# Editing a nanobody against cofilin

The target is cofilin from Chytridiomycetes: MSSGVGIHDDVIARFEEMKLRHQHAYIVCKVSADGSQIVVDQILSTAESLCLGTEATYAKFVQALPEKEGRYGIMDLKYDIGLEGLRNKLIFISWNPDSGSIRSRMIYASSKAALCQRLDGIHSEVQCTDASDVSFESVFENVAPKGAIPFSKPATPNEE

The starting nanobody, numbered sequentially like the target: QVQLQESGGGLVAAGGSLRLSCAASGNTFSLYMMGWYRQAPGKERELVASINTGGYAYYADSVKGRFTISRDNAKNTVYLAMASLKPEDTAVYYCAAREAYIGGVLYYYSREYLYWGQGTQVTVSS

Predicted structure:
């Protein structure tokens, strides 16, 4: 049952770009100011993410989350397993902080299912309500396969 | 292409320590993920530890807490410090390398991109 909140076409278009073309490392979505639909709030490109590595990319994602309002995150999580090369997993993060208003918490809780149904190919969903459960350590351990380690940018000889 | 040469193997008593070294030659070492595999007689080769270009390390459960992998990019060398050795650690230990990125795109698994050393024997006596 949907909340009556629609989903802006840009959300689906950006997700398809992430899924099929690996163009985005994460997409942050919010309910629009008039409460009518879920819209794209912020995006980080794959190119920037590969320069940062997994943990720093996740830190930028967390910096985009307001303390007292909900958000949804769609993330192409990258990691290394053994010497098998770079791997990835599409994950959905529901940020619905306990410190949010009753209205914010209700609208984000009720709108989640409709959005998730439109995002075919999400491997894992994580519900986060505070700094502890949205931490990199908590989410990475929750969704990454056994033996996975965060991806890091290679050091360059002339980089300080 | 990278060439890998292990050293530091040998015979050691149970409870003892060894440090394996793997010197890499060829192209830029800093672009490689490095790892140590081992193969005991009659067993399949298994990953013991790996370290990515940023220094994050993975350890197999059987060695966690006893072995430490590290890298020195200035010397093109990866190390495996082995402590509290057990007879079941007896194996040929192989250094391995995989180039982390080619061309700045996501890079999927291929055996064609994994380089191996010749191996060094570690024997742990009771």
């Amino acid at each position: 049952m949907s909340s009556g909140v629609g989903i802006h076409d840009d959300v689906i278009a950006r997700f398809e770009e992430m899924k099929l073309r690996h163009q985005h490392a994460y997409i942050v979505c919010k309910v629009s100011a008039d409460g009518s639909q879920i819209v794209v709030d912020q995006i980080l490109s794959t190119a920037e993410s590969l320069c940062l590595g997994t943990e720093a990319t996740y830190a930028k994602f967390v910096q985009a989350l307001p303390e007292k309002e909900g958000r949804y995150g769609i993330m192409d999580l990258k990691y290394d397993i053994g010497l098998e090369g770079l791997r990835n997993k599409l994950i959905f993060i529901s940020w619905n902080p306990d410190s949010g208003s009753i209205r914010s918490r209700m609208i984000y809780a009720s709108s989640k299912a409709a959005l998730c149904q439109r995002l075919d190919g999400i491997h894992s969903e994580v519900q986060c309500t505070d700094a502890s459960d949205v931490s990199f350590e908590s989410v990475f351990e929750n969704v990454a396969p056994k033996g996975a380690i965060p991806f890091s940018k290679p050091a360059t000889p002339n980089e300080e | 292409q990278v060439q890998l040469q292990e050293s530091g193997g040998g015979l050691v008593a149970a409870g003892g320590s060894l440090r394996l070294s793997c010197a890499a030659s060829g192209n830029t070492f800093s672009l490689y993920m490095m790892g140590w595999y081992r193969q005991a007689p009659g067993k399949e080769r298994e990953l013991v530890a790996s370290i990515n270009t940023g220094g994050y390390a993975y350890y197999a459960d059987s060695v966690k807490g006893r072995f430490t992998i590290s890298r020195d990019n200035a010397k093109n060398t990866v190390y495996l410090a082995m402590a509290s050795l057990k007879p079941e650690d007896t194996a040929v230990y192989y250094c391995a390398a995989r180039e982390a990125y080619i061309g700045g795109v996501l890079y999927y698994y291929s055996r064609e991109y994994l380089y191996w050393g010749q191996g060094t024997q570690v024997t742990v006596s009771s």

All structures and changes in binding described here are predictions, not measurements.

## CDR2 and its neighbors

Step 1. Binder G54, in CDR2, only grazes target S152. What happens when G54K puts a long, charged side chain there?

Result: Computed binding goes down. No reliable pose emerges, so there are no new contacts to read. The loop may need glycine's small size or backbone freedom.

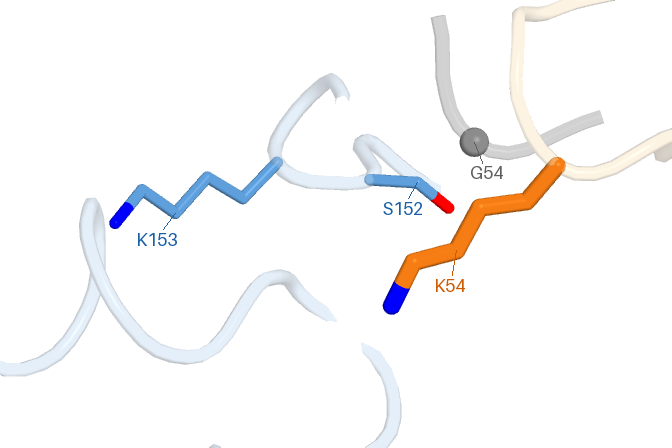
G54K near target S152 and K153, with the old side chain in gray, the new one in orange and target residues in blue. Dashes in these pictures mark polar contacts in a single prediction; a bond that most other predictions lack is treated as absent in the text.

Step 2. Binder S50 rests against target G82 and L83, while in CDR3, Y101 lies on target P154 and L114 on target L83. How does S50E+Y101I+L114W fare?

Result: The calculation disfavors it and cannot place the binder with confidence. A charge and a bulky ring may crowd the nonpolar target L83, though none of the three edits is isolated.

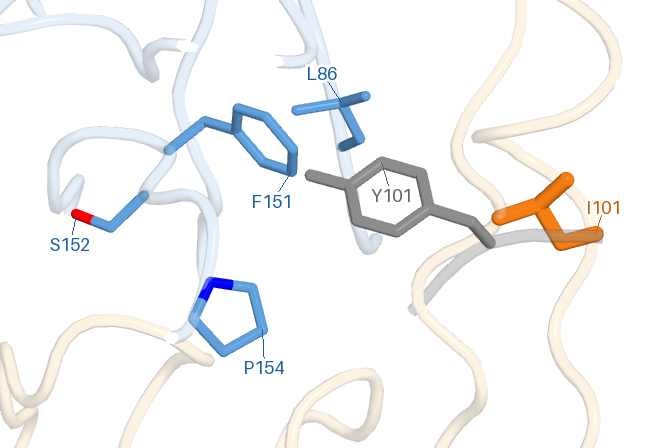
Y101I with target L86, F151, S152 and P154.

Step 3. In CDR1, binder S30 brushes target P154 and A155, much as binder G54 brushes target S152. What does S30T+G54N do?

Result: Predicted affinity decreases, and the pose is uncertain. Both variants that replace this glycine lose ground, which points toward position 54, although S30T could contribute.

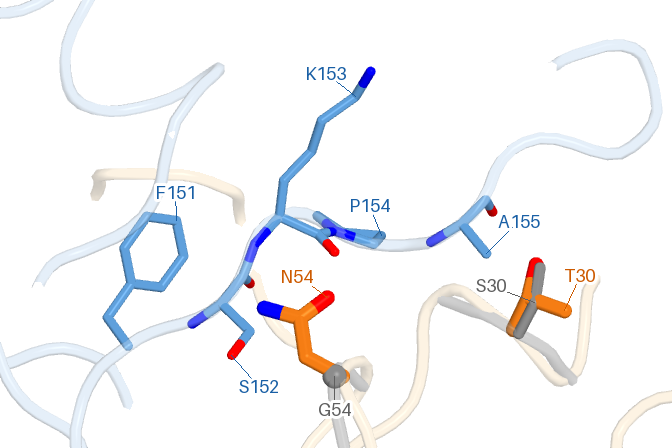
G54N and S30T, laid onto the parent's pose, with target F151 through A155.

Step 4. Binder Y56 hydrogen-bonds to target E55 and lies across target I149, P150 and S152. Binder Y101 touches target P154. What follows from trading both rings for smaller side chains in Y56I+Y101A?

Result: The variant is inferior by the score, with no dependable pose. Isoleucine has neither tyrosine's hydroxyl nor its flat face, a plausible cost, but the loss of the second ring may matter too.

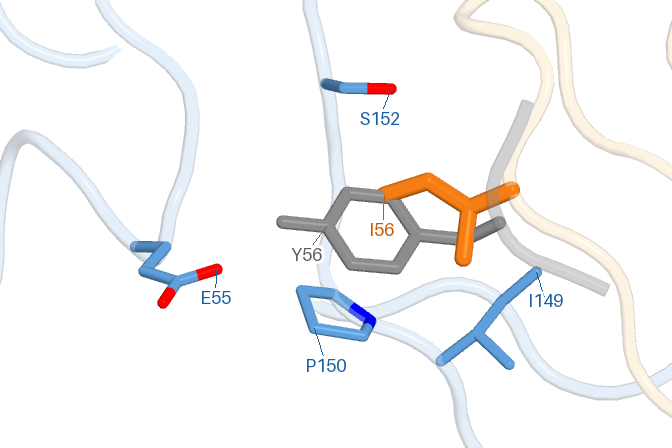
Y56I with target E55, I149, P150 and S152.

Step 5. Binder Y58 lies against target G147. How does Y58R compare with the parent?

Result: Computed binding falls, and the binder finds no convincing placement. Glycine leaves its backbone open for a ring to lie on, and a flexible, charged arginine probably covers it less well.

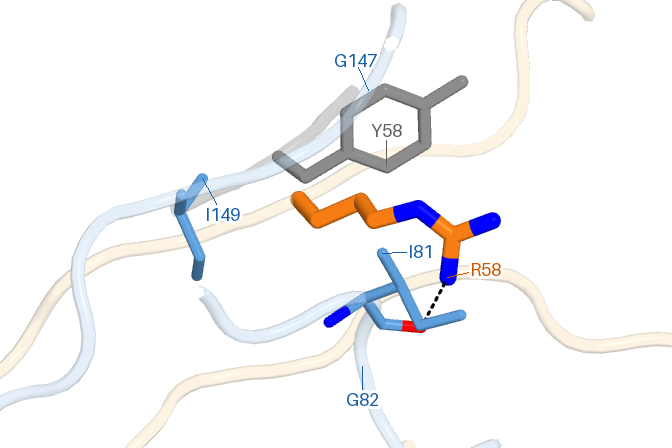
Y58R with target I81, G82, G147 and I149.

## The loops around target L86 and P154

Step 6. Binder L31, in CDR1, leans on target P154, while L106, in CDR3, has no lasting contact. What is the effect of L31I+L106P?

Result: Predicted affinity increases, and this design becomes the parent. Binder I31 only skims target A155, and P106 skims target L86. Such faint contacts do not explain the gain, though proline may steady CDR3 by restricting its backbone.

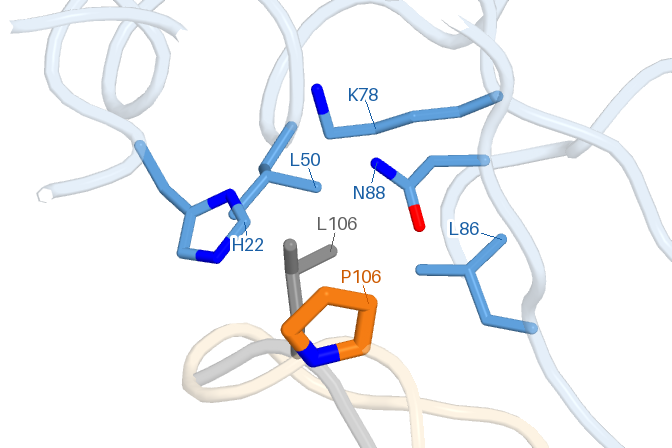
L106P with target H22, L50, K78, L86 and N88.

Step 7. In this parent, binder T53 hydrogen-bonds to the backbone of target K153 and touches target P154. Binder V105 makes no regular contact. Where does T53A+V105W lead?

Result: The calculation favors it, and both edits carry forward. Binder A53 gives up the hydrogen bond but stays on target P154. Binder W105 hydrogen-bonds to target H22 and rests against H22, L86 and N88. The pose shifts: binder Y32 gains target D80 and F151, while binder Y101 leaves F151. Tryptophan's broad ring and NH donor likely add a new foothold, although the two edits are not separated.

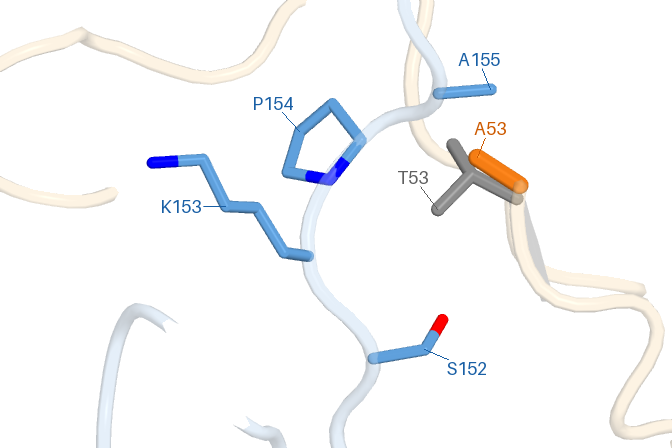
T53A with target S152, K153, P154 and A155.

## Around target D80 and F151

Step 8. Binder N52 hydrogen-bonds to target D80 and the backbone of target P150, and touches target I149. Binder Y109 has no consistent partner. What comes of N52Y+Y109H?

Result: Computed binding drops sharply, leaving no trustworthy pose. Asparagine's compact amide serves two polar partners at once, and a much longer tyrosine probably cannot. Y109H may share the cost.

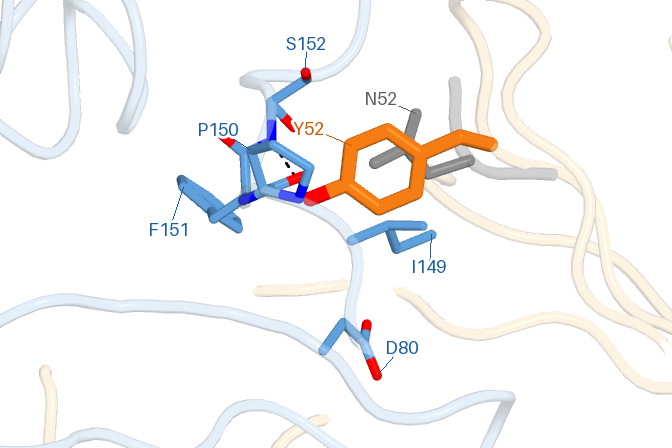
N52Y with target D80, I149, P150, F151 and S152.

Step 9. Binder Y32 hydrogen-bonds to target D80 and the S152 backbone, and also lies against target F151 and P154. Binder M33 sits on target D80 and L83, and binder I102 has no stable contact. How does Y32H+M33L+I102L perform?

Result: It is superior by the score and becomes the parent. Binder H32 keeps the bond to target D80 and the contact with F151. Binder L33 adds target G85, and L102 reaches target K153 and P154. Nearby, binder L47 settles on target G82 and L83, and binder S50 bonds to the G82 backbone. Together the edits may seat the target's 82–85 loop more snugly.

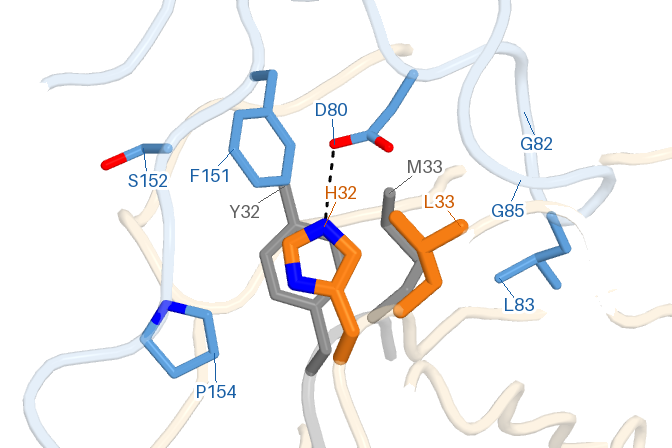
Y32H and M33L with target D80, G82, L83, G85, F151, S152 and P154.

Step 10. Binder L33 now covers target D80, L83 and G85, L102 touches target K153 and P154, and Y108 lies on target L50 and L86. What about L33W+L102E+Y108I?

Result: Predicted affinity decreases steeply, and no pose is well supported. Tryptophan may be too large for the space at position 33, but the other two edits also alter contacting residues.

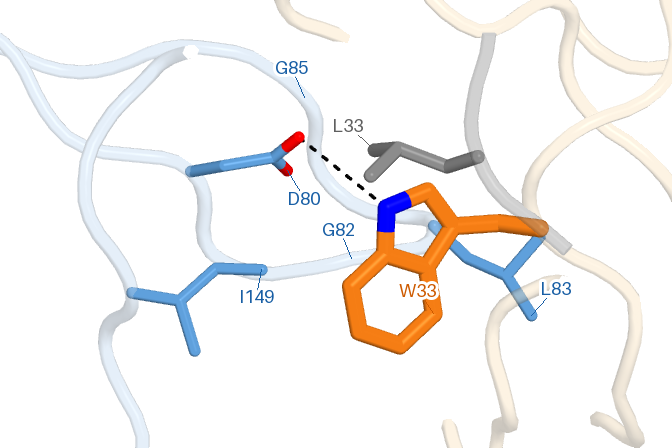
L33W with target D80, G82, L83, G85 and I149.

Step 11. Binder L33 has those same three partners, and Y56 still bonds to target E55 while covering I149, P150 and S152. What does L33I+Y56L bring?

Result: The calculation strongly disfavors it and gives no secure pose. Isoleucine branches closer to the backbone than leucine and may fit differently. Position 56 again loses its ring and hydroxyl, so either edit could be responsible.

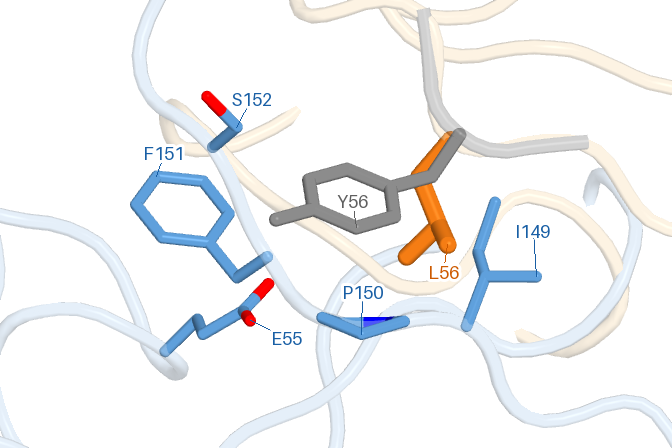
Y56L, laid onto the parent's pose, with target E55, I149, P150, F151 and S152.

## CDR3 and the target's 82–86 loop

Step 12. Binder A100 has no persistent contact, and binder Y109 by now rests on target L86. How does the design respond to A100V+Y109Q?

Result: Computed binding goes up, and the pair is kept. Neither new side chain holds a regular contact in this model. Binder A53 moves from target P154 to K153, and binder L102 picks up target F151. The contacts give no clear reason, though an indirect adjustment of CDR3 is possible.

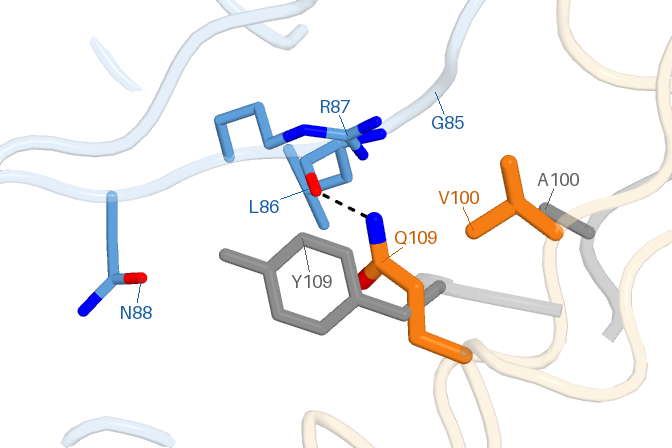
Y109Q and A100V with target G85, L86, R87 and N88.

Step 13. Binder Y58 lies on target G147, and binder L102 on target F151 and K153. What is the outcome of Y58F+L102D?

Result: Predicted affinity is about unchanged, and the parent stays. Binder F58 still covers target G147, suggesting that the ring matters more than the hydroxyl. Binder D102 loses leucine's contacts, perhaps offset as binder Y108 meets target F151 and binder S110 bonds to the backbone of target L86. With an acid tolerated here, charge at position 102 seems a less likely explanation for step 10.

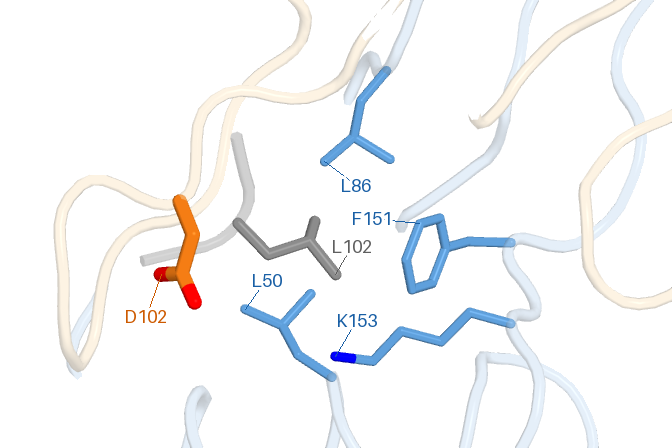
L102D with target L50, L86, F151 and K153.

Step 14. Binder L33 contacts target D80, L83 and G85, while binder L114 now just brushes L83. What happens with two aromatic rings, L33F+L114F?

Result: The design is far inferior by the score. Binder F114 does reach target L83, but F33 trades L83 and G85 for target G82 and I149. The pose shifts, adding contacts at target S152 and P154, while binder L47 leaves target G82 and L83 and binder S50 loses its bond to G82. The added bulk probably pushes this target loop out of its seat.

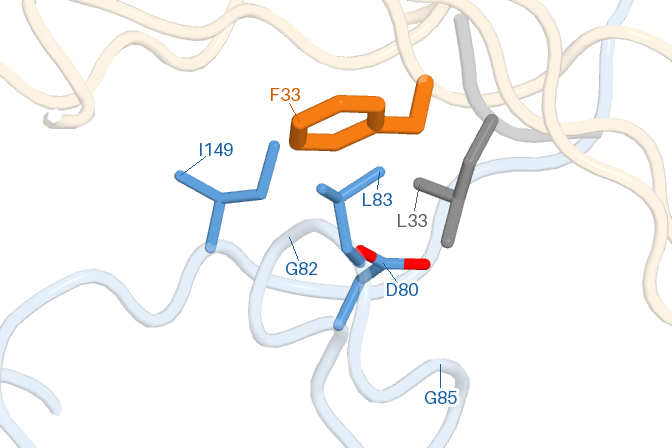
L33F with target D80, G82, L83, G85 and I149.

Step 15. Binder Y113, in CDR3, makes no sustained contact with the target. What does Y113V do on its own?

Result: The calculation favors it, making it the new parent. Binder V113 also stays clear of the target, but binder W105 gains target T46. The benefit belongs to this edit and is presumably indirect, perhaps through the way CDR3 folds.

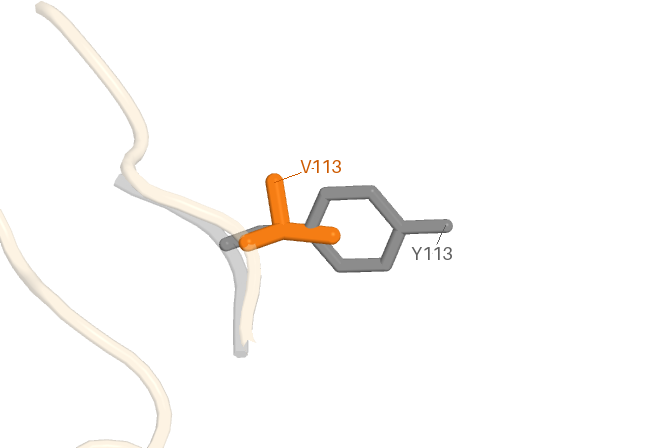
Y113V, with no target residue close enough to be drawn.

## CDR2 and CDR3 together

Step 16. Binder S50 bonds to the backbone of target G82 and touches L83. Binder Y107 grazes target L20, R21 and H22, and binder Q109 now bonds to the backbone of target L86. How does S50R+Y107F+Q109E turn out?

Result: Computed binding goes down by a wide margin. Binder R50 reaches instead to target I149 and the G147 backbone, while F107 and E109 hold no contacts. The pose shifts, with gains at target S152 and P154, but binder L33 leaves target L83 and G85, and binder L47 leaves G82. Like glutamate earlier, arginine may be too long for serine's place. Glutamate at 109 also lacks glutamine's hydrogen-bond donor.

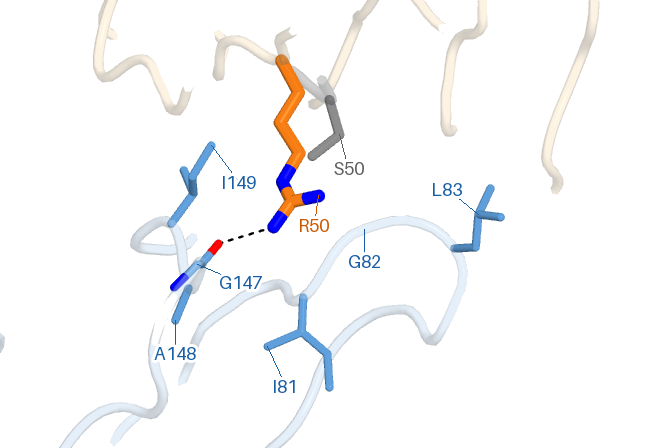
S50R with target I81, G82, L83, G147, A148 and I149.

Step 17. Binder A53 touches target K153, and binder P106 now sits against target H22. What does A53Y+P106E yield?

Result: Predicted affinity decreases greatly. Binder Y53 lies on target P154 and A155, and E106 has no firm contact. Binder H32 and N52 gain target S152, but binder G54 swaps its backbone-to-backbone bond with S152 for a different one. Binder S50 loses packing against target G82, and W105 leaves target T46. The large ring may displace CDR2, and removing proline may loosen CDR3.

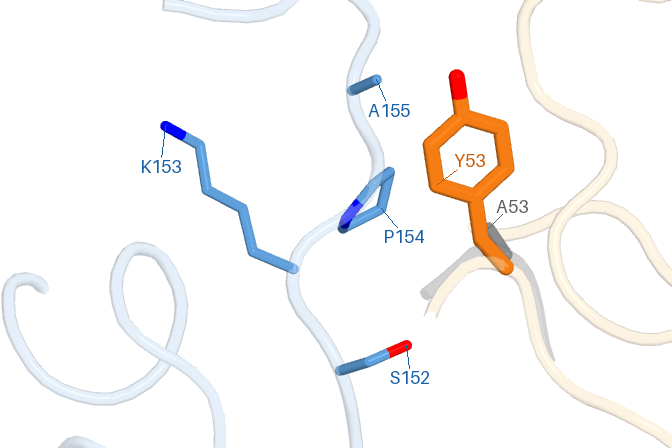
A53Y with target S152, K153, P154 and A155.

## What this target wants from a binder

The best design is the one from step 15, carrying L31I+Y32H+M33L+T53A+A100V+I102L+V105W+L106P+Y109Q+Y113V. Its predicted binding is far better than the start's, and its interface is modelled with confidence.

Its sequence is: QVQLQESGGGLVAAGGSLRLSCAASGNTFSIHLMGWYRQAPGKERELVASINAGGYAYYADSVKGRFTISRDNAKNTVYLAMASLKPEDTAVYYCAAREVYLGGWPYYQSREVLYWGQGTQVTVSS

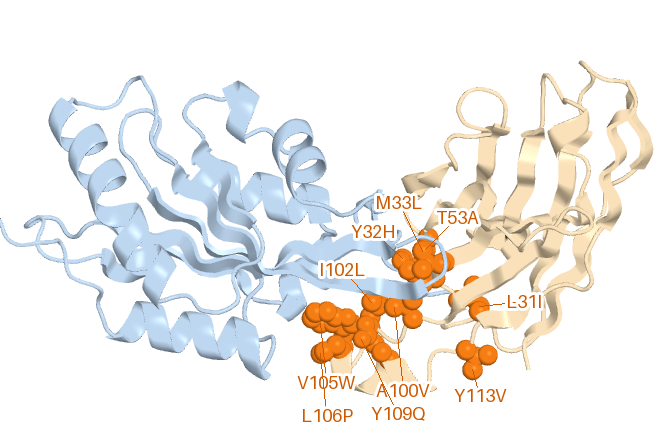
The whole final complex, with the target in pale blue, the binder in pale orange and side chains that differ from the start as orange spheres.

The predictions favor a close fit around target G82 and L83. Binder L33, Y37 and L47 supply nonpolar surface, while a small polar S50 and R98 bond to the target backbone. Beside this loop, target D80 takes hydrogen bonds from binder H32 and N52.

Along the target's 146–153 stretch, they favor a small residue at binder position 53, glycine at 54, tyrosine at 56, where it also reaches target E55, and an aromatic ring at 58. Binder D61 adds a salt bridge to target K146, and position 102 appears more forgiving.

In CDR3, they favor a broad W105 against target H22, T46, K78, L86 and N88, with P106 beside it. Binder V100 and Q109 meet target L86 in the final model, and valine is preferred to tyrosine at 113, away from the target.

They disfavor designs with aromatic bulk at binder positions 33, 52, 53 or 114, long charged side chains at 50 or 58, or replacements for G54 or Y56. Most of these warnings come from combined edits, and only G54K and Y58R are tested alone. Extra contacts near target S152 and P154 do not rescue the designs that loosen their hold on target G82 and L83.